The target is a UrcA family protein from the Rhizobium/Agrobacterium group.

Target sequence: MKTMVTIALGVSRLKLKPMMLPVVGFGVAFMAANAQADQLHFNLRLTVHDYARLVASSRACDTPLVPEGLKQSILDVIRMDANLDDEAIAKTMDAAVRKQRRGMPGCSRATIEVARANLNRDLTALKYSVDNQ

Starting minibinder: MELIIEEENVKITFYINEKGEVVAHIEADIDGEEKEVTVTYYVKRLEDGELYFSAKNMPDEFLDVTSDYWDAIEEAIKELLEENQ

Co-folded model of the target and the binder:
Amino acid sequence: MKTMVTIALGVSRLKLKPMMLPVVGFGVAFMAANAQADQLHFNLRLTVHDYARLVASSRACDTPLVPEGLKQSILDVIRMDANLDDEAIAKTMDAAVRKQRRGMPGCSRATIEVARANLNRDLTALKYSVDNQ
Amino acid sequence: MELIIEEENVKITFYINEKGEVVAHIEADIDGEEKEVTVTYYVKRLEDGELYFSAKNMPDEFLDVTSDYWDAIEEAIKELLEENQ
Repeated sequence: MKTMVTIALGVSRLKLKPMMLPVVGFGVAFMAANAQADQLHFNLRLTVHDYARLVASSRACDTPLVPEGLKQSILDVIRMDANLDDEAIAKTMDAAVRKQRRGMPGCSRATIEVARANLNRDLTALKYSVDNQ
Repeated sequence: MELIIEEENVKITFYINEKGEVVAHIEADIDGEEKEVTVTYYVKRLEDGELYFSAKNMPDEFLDVTSDYWDAIEEAIKELLEENQ
């Protein structure tokens, strides 16, 4: 498989952070909270996705390559945020495993290794976004 | 400026929009159908100098692409930000 990164000419610069005023300060806090919630939701969805990929691909290979207690350690991170429903997310994790397993034609060790590496990176991002809510 | 990740079944184009946001346009063959999405990445340099990035409004069907190309995406975002200094 070949990966090619090509540079194309473009124009843009990063912008300054918002100004602080008494009333504007309240509005700025609102906008920042929404952006942080979006990040948390993406990081959570990606974590669930890669967890399910790891578990489903391990089952497709009939191999115990899923660390013991992995689901619980992910749920422990989720429980740090009182606004997240860990029971509903746990059910979603189980359903995601079943869905991914149905879509897998067979055993691929490459899939297992990619899912493991990605899940480790996902958890780092998830913890960051939970801590910054 | 645009940065492009291109492989047999995937093309991801990164650019910075007029608001200064990092944007990715993803074209991928998913389950035999060509699909595309445009998403915004939140990007931040952490205190230790590491790059944190997270996508907004990424559809579930594109999560495999996002995960599979994580390293290439990180490198593309880094290069895009450096060229825009």

Every structure and every change in binding described here comes from a computer prediction, and none has been measured.

Problem: What happens with histidine in place of Trp70, in the binder's first helix?

Solution: The mutation is predicted to be neutral, so the starting design remains the current lead. Tryptophan rests against the target's Leu46 and Arg121. Histidine gives up the leucine but adds a hydrogen bond to the arginine, apparently an even trade.

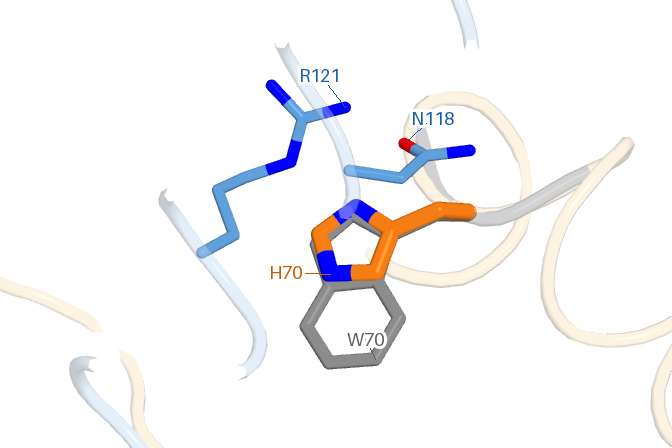
Histidine (orange) in place of Trp70 (gray), with target residues Asn118 and Arg121 in blue. The close-ups each come from a single predicted structure, whose polar contacts are dashed; only those that persist from model to model count as bonds in the text.

Problem: How does isoleucine in place of Leu3, on the binder's first strand, fare?

Solution: It ranks about the same and is not kept. The binder shifts, but both isomers lie against the target's Ile7 and offer it similar hydrophobic surface.

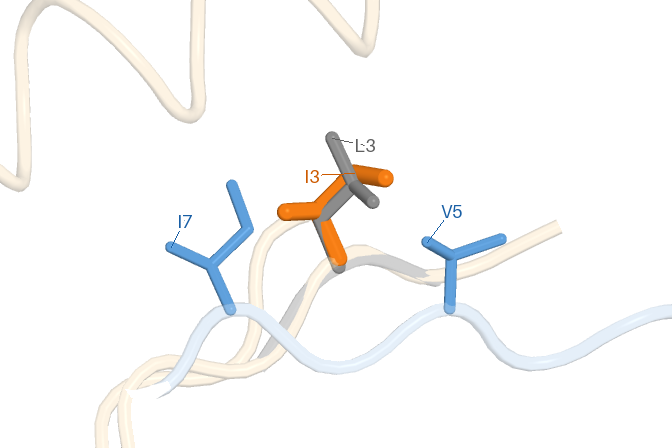
Isoleucine in place of Leu3, near target Val5 and Ile7.

Problem: What if the binder takes aspartate in place of Glu6 on strand one, alanine in place of Ser54 on strand five, and histidine in place of Trp70?

Solution: Computed binding goes up, and this candidate becomes the current lead. As the pose shifts, Ala54 loses serine's hydrogen bond to target Asn43, stays against Gln39 and gains Phe42, a natural partner for a methyl group. Binder His70 again bonds to target Arg121, while position 6 has no lasting contact in either form. Histidine alone is neutral, which hints at the alanine, but its effect is not isolated.

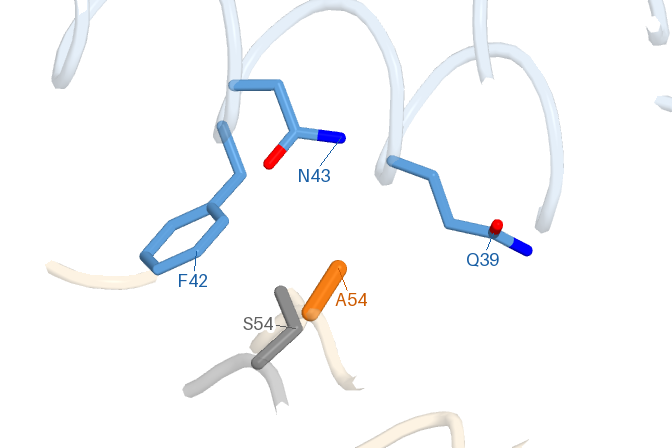
Alanine in place of Ser54, with target Gln39, Phe42 and Asn43.

Problem: What does lysine in place of Met58, in the loop before the binder's helix, do?

Solution: It is predicted to be strongly deleterious and is dropped. Methionine leans on the target's Phe42 while its backbone bonds to Arg45. The lysine candidate cannot be placed reliably, perhaps because a charge is costly to bury there.

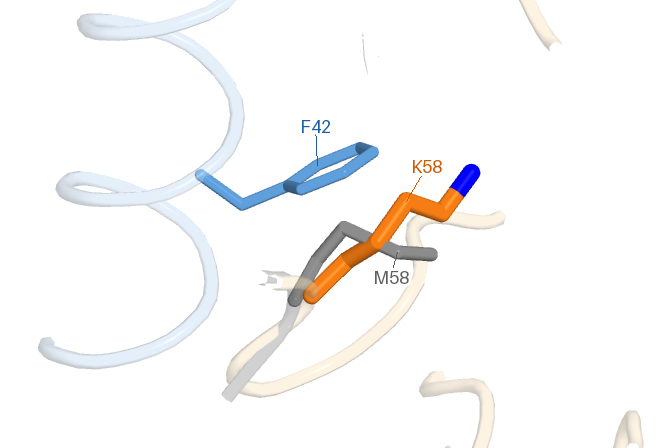
Lysine in place of Met58, overlaid on the lead's pose beside target Phe42.

Problem: Where does tyrosine in place of Leu46, on the binder's fourth strand, rank?

Solution: It ranks better and is carried forward. Both side chains meet the target's Tyr128, and an aromatic ring may give that tyrosine a broader partner. The binder also docks differently, so the cause need not be local.

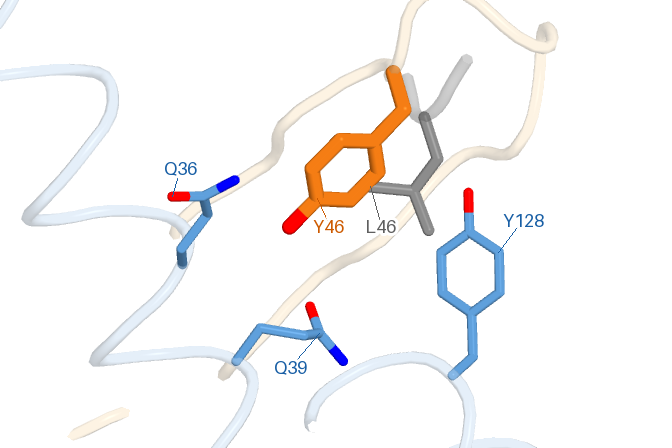
Tyrosine in place of binder Leu46, with target Gln36, Gln39 and Tyr128.

Problem: What follows from glutamine in place of Ile4 on the binder's first strand, with phenylalanine in place of Tyr52 and histidine in place of Phe53 on its fifth?

Solution: Computed binding goes down sharply, and the lead stands. In the lead, Tyr52 touches the target's Gln39 and Tyr128, the backbone of binder Phe53 bonds to that glutamine, and binder Ile4 has no consistent target contact. No dependable complex emerges. Polar replacements for two hydrophobic residues might unsettle the binder's fold, though no single mutation can be blamed.

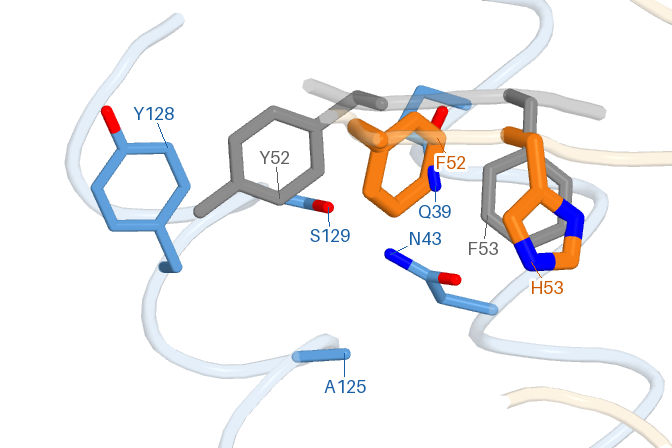
Phenylalanine in place of Tyr52 and histidine in place of Phe53, overlaid on the lead's pose near target Gln39, Ala125 and Tyr128.

Problem: How does the binder respond to lysine in place of Tyr42, on strand four?

Solution: The mutation is expected to enhance affinity and joins the lead. Tyrosine only grazes the target's Asp38, whereas lysine forms a salt bridge with it, so matching charges plausibly helps. The shifted pose may contribute too, bringing binder Tyr46, Asp48 and Tyr52 against target Asn132, Tyr128 and Ala125, respectively.

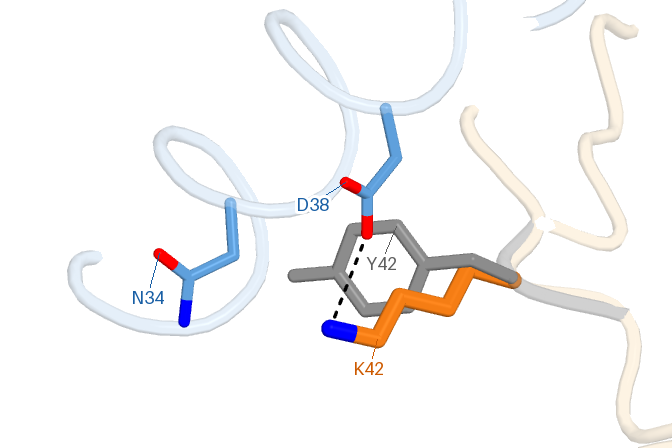
Lysine in place of Tyr42, near target Asn34 and Asp38.

Problem: What is the effect of phenylalanine in place of the binder's Tyr52 alone?

Solution: Computed binding hardly moves, and tyrosine stays. The ring slips away from the target's Ala125 but still meets Gln39 and Tyr128, suggesting that the hydroxyl adds little.

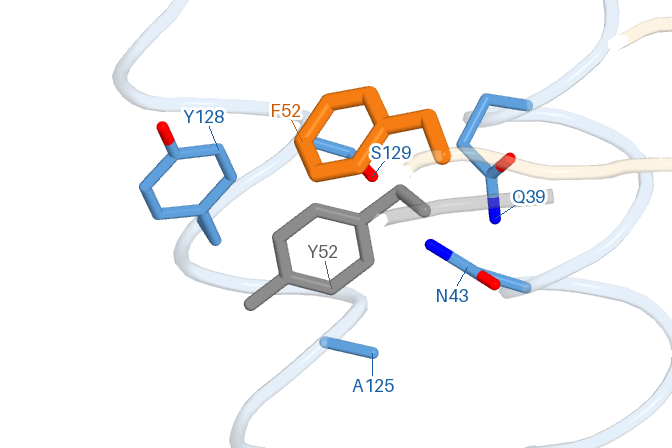
Phenylalanine in place of Tyr52, with target Gln39, Ala125 and Tyr128.

Problem: What about asparagine in place of Ala54, on the binder's fifth strand?

Solution: This is computed to be favorable, giving a new lead. Asparagine keeps alanine's contacts with the target's Asp38, Gln39 and Phe42 and adds a hydrogen bond to Gln39, which may explain the gain. The helix adjusts as well: binder Asp64 settles against target Arg53, and binder Ser67 exchanges hydrogen bonds to target Asn118 and Arg121 for packing against Asn118.

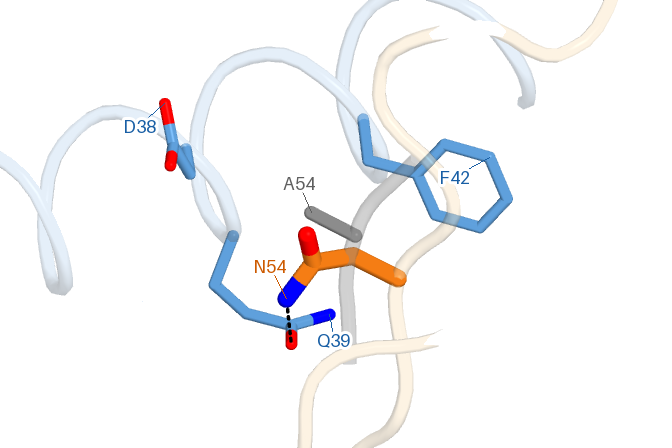
Asparagine in place of Ala54, among target Asp38, Gln39 and Phe42.

Problem: How does a candidate do with lysine in place of Ala55 in the loop, plus phenylalanine in place of Asp64 and glutamate in place of Asp68 in the helix?

Solution: It ranks far worse and is set aside. Both binder aspartates form salt bridges with the target's Arg53, and they bond to its His49 and Asn118, respectively. Disturbing this acidic pair is a plausible cause, but the new docking is too uncertain to separate the three mutations.

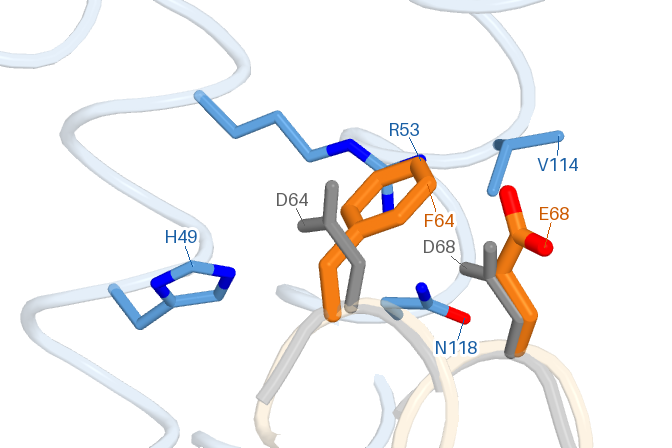
Phenylalanine in place of Asp64 and glutamate in place of Asp68, overlaid on the lead's pose by target His49, Arg53 and Asn118.

Problem: What comes of tryptophan in place of Asp60, early in the binder's helix?

Solution: It is expected to reduce affinity greatly, so aspartate stays. Tryptophan cannot replace the salt bridge to the target's Arg45, and no clear binding mode is found. Lost charge, added bulk or both could be responsible.

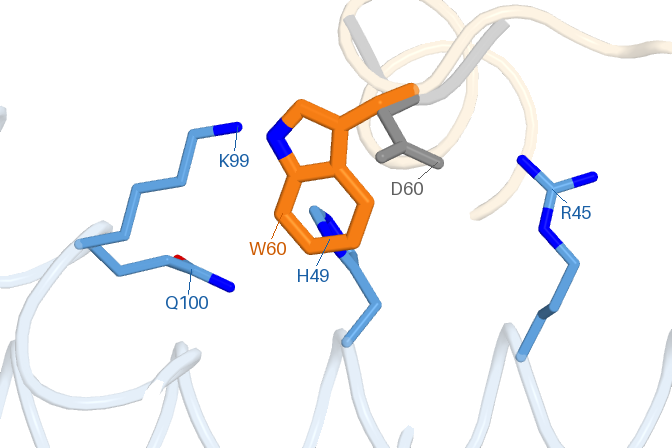
Tryptophan in place of Asp60, overlaid on the lead's pose near target Arg45 and His49.

Problem: And glutamate in place of Ser67, farther along that helix?

Solution: This is computed to be highly unfavorable and is discarded. The small serine bonds to the target's Asp50, nestles against Asn118 and bonds through its backbone to Arg121. Glutamate probably crowds the site and repels Asp50, although there is no trustworthy pose to check.

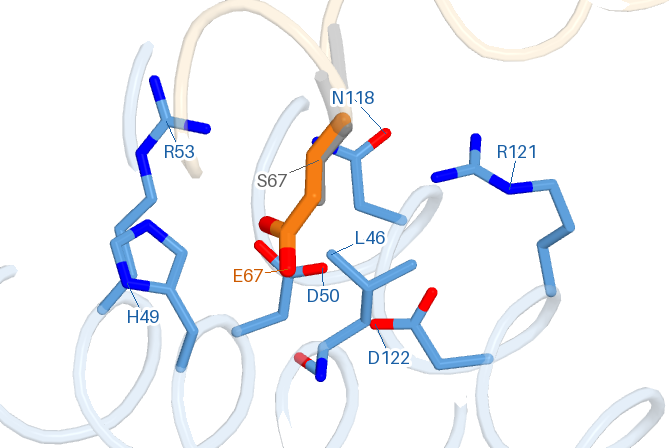
Glutamate in place of Ser67, overlaid on the lead's pose among target Asp50, Asn118 and Arg121.

Problem: With Asn54 now in the binder, what does phenylalanine in place of Tyr52 do?

Solution: Again it is predicted to be neutral and is not adopted. The ring keeps the target's Gln39, Ala125 and Tyr128 as neighbors. Elsewhere, binder Asp64 gains a backbone hydrogen bond with target His49, while binder Lys42 loses its bridge to target Asp38, so that bridge seems dispensable in this shifted pose.

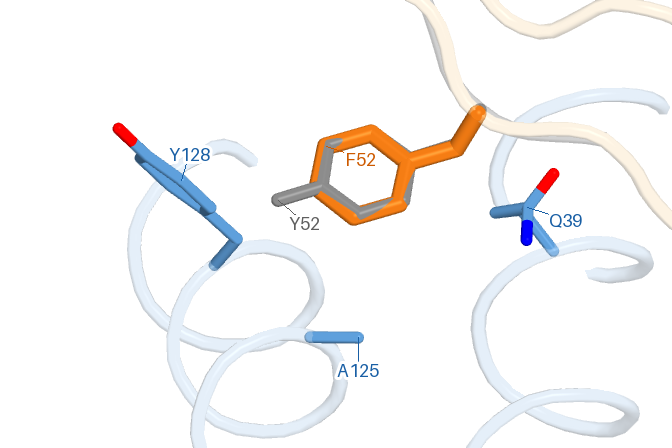
Phenylalanine in place of Tyr52, beside target Gln39, Ala125 and Tyr128.

Problem: How does glutamate in place of Asp68, in the binder's helix, fare by itself?

Solution: Computed binding goes down steeply, and the lead is unchanged. Aspartate makes a salt bridge to the target's Arg53 and a hydrogen bond to Asn118, while glutamate merely brushes Asn118. The binder shifts, and its Lys44 and Tyr52 leave target Gln39. Since the charge is the same, side-chain length appears to matter here.

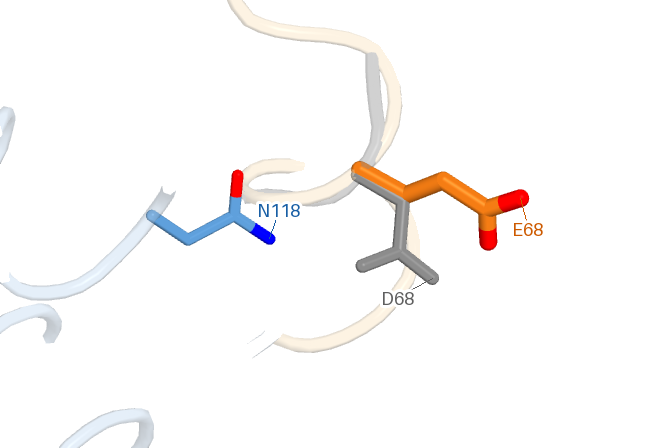
Glutamate in place of Asp68, near target Asn118.

Problem: What results from methionine in place of Lys42 and histidine in place of Phe53 on the binder's strands, with asparagine in place of Leu63 in its helix?

Solution: The combination ranks much worse and is rejected. In a different docking, methionine touches the target's Asp38, Gln39 and Phe42 but makes no salt bridge. The backbone bond from binder position 53 moves from target Gln39 to Arg45, and binder Asn63 loses leucine's contact with target His49. Any of these could contribute.

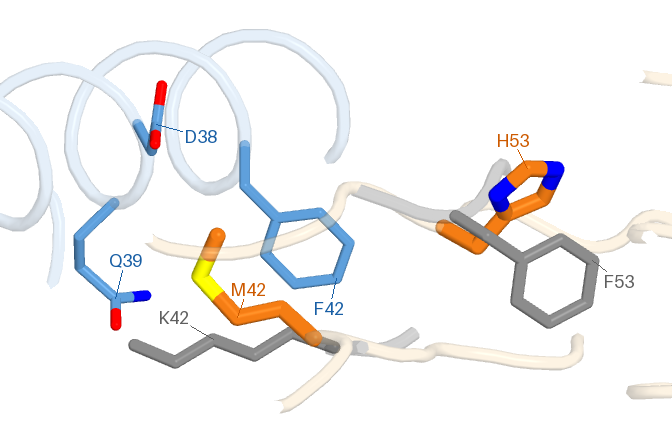
Methionine in place of Lys42 and histidine in place of Phe53, with target Asp38, Gln39 and Phe42.

Problem: What if the binder has arginine in place of Tyr46 on strand four, with isoleucine in place of Ala55 and glutamine in place of Lys56 in the loop?

Solution: The set is predicted to be very deleterious and is not kept. In the lead, the tyrosine lies against the target's Tyr128 and Asn132, the alanine skims Phe42 and Arg45, and the lysine's backbone bonds to Arg45. Losing the ring or crowding the loop might be the cause, but the candidate has no reliable placement to settle it.

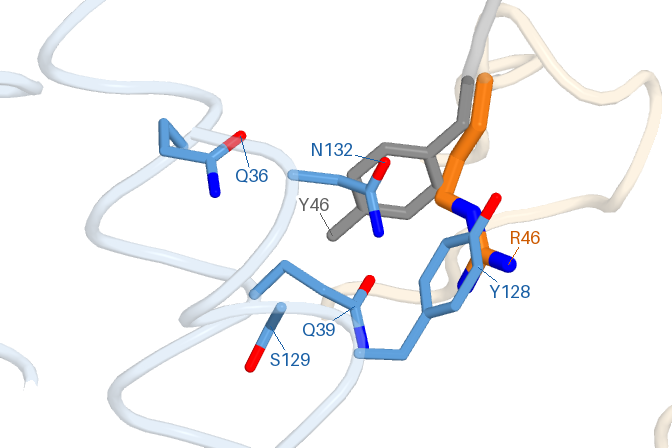
Arginine in place of Tyr46, overlaid on the lead's pose near target Tyr128 and Asn132.

Problem: Where does a binder rank with phenylalanine in place of Tyr46 and proline in place of Asn54 on the strands, plus glutamate in place of Asp64 in the helix?

Solution: It ranks worse, so the current lead holds. Phenylalanine keeps the target's Tyr128 but swaps Asn132 for Gln39, and glutamate retains the bridge to target Arg53 without the hydrogen bond to His49. Binder positions 53 and 54 both lose their bonds to target Gln39. Proline, lacking a backbone NH, may distort the strand, though its share is unknown.

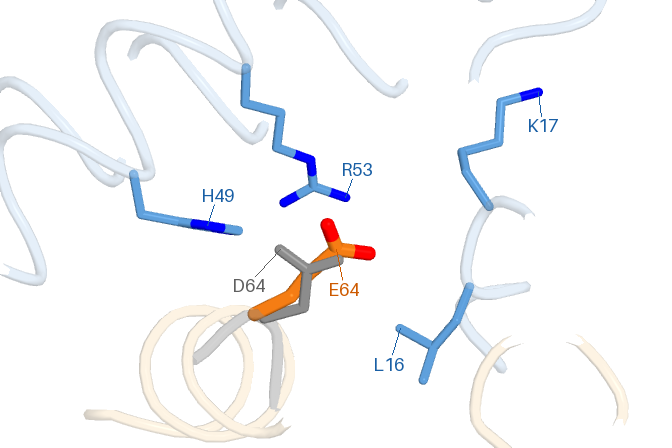
Glutamate in place of Asp64, with target His49 and Arg53.

Problem: What does glutamine in place of His70 do in the binder's helix?

Solution: A large drop in affinity is expected, and histidine stays. Histidine both lies against and bonds to the target's Arg121, whereas glutamine leaves the docking unresolved. Glutamine can form hydrogen bonds too, and tryptophan matches histidine in the starting design without one, so an aromatic ring against the arginine is probably what counts.

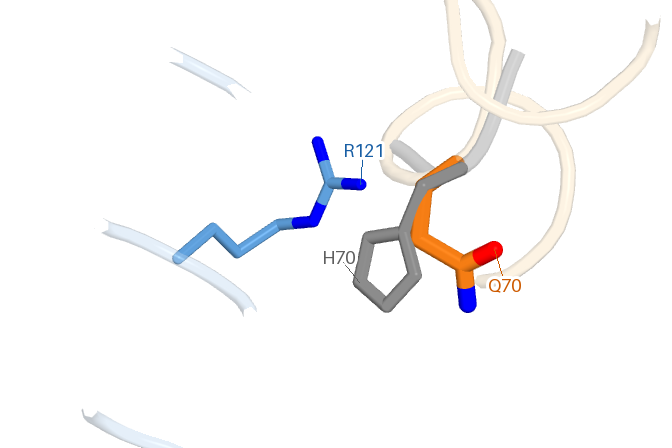
Glutamine in place of His70, overlaid on the lead's pose beside target Arg121.

Problem: How does histidine in place of the binder's Phe53 fare alongside two loop mutations, glutamate in place of Met58 and lysine in place of Pro59?

Solution: This candidate is computed to be strongly unfavorable and is dropped. Histidine touches the target's Phe42, but the backbone bond to Gln39 disappears. Binder position 58 loses its backbone bond to target Arg45, which both new loop residues only graze. Binder Lys42, Lys44 and Asp48 also lose contacts as the pose shifts, a spread that cannot be traced to one mutation.

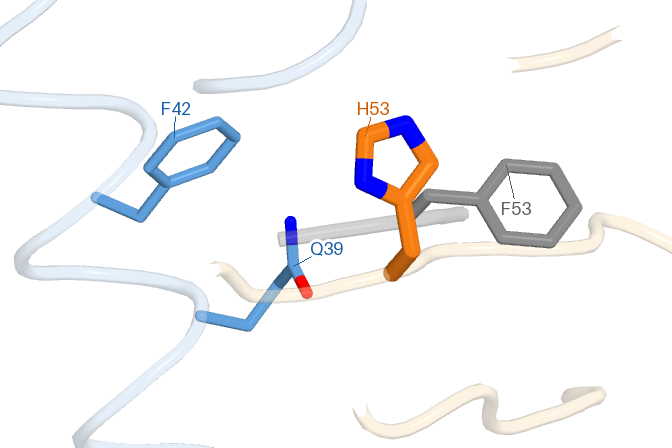
Histidine in place of Phe53, with target Gln39 and Phe42.

The best design overall is the lead carrying Asp6, Lys42, Tyr46, Asn54 and His70, whose predicted binding is far better than that of the start.

Final sequence: MELIIDEENVKITFYINEKGEVVAHIEADIDGEEKEVTVTYKVKRYEDGELYFNAKNMPDEFLDVTSDYHDAIEEAIKELLEENQ

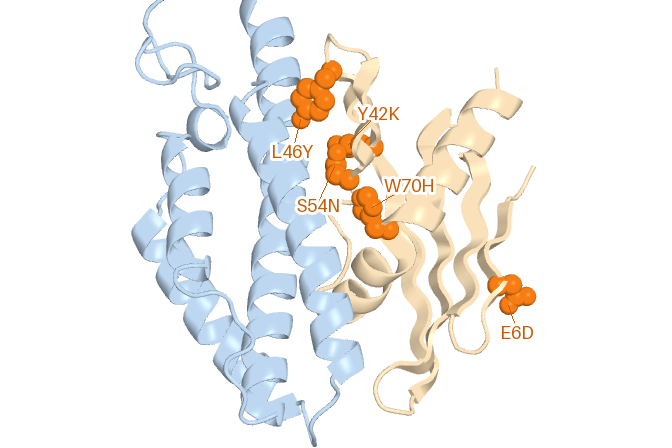
The final complex, with the target pale blue, the binder pale orange and side chains that differ from the start as orange spheres.

On the binder's strands, the predictions favor aromatic rings at 46 and 52 against the target's Tyr128, with tyrosine preferred to leucine at 46 and the hydroxyl optional at 52. They also favor lysine at 42, facing target Asp38, and asparagine at 54, bonding to target Gln39. Binder Phe53 is safest kept, although it is replaced only in combinations, and methionine is much preferred to lysine at loop position 58.

Along the helix, they favor acids opposite the target's arginines: binder Asp60 for Arg45, and binder Asp64 and Asp68 for Arg53. Binder Leu63 covers target His49, a small polar residue at 67 suits target Asp50, and a ring at 70 suits target Arg121. The predictions argue against an uncharged, bulky residue at 60, a long acid at 67, the loss of the ring at 70, and even one extra methylene at 68.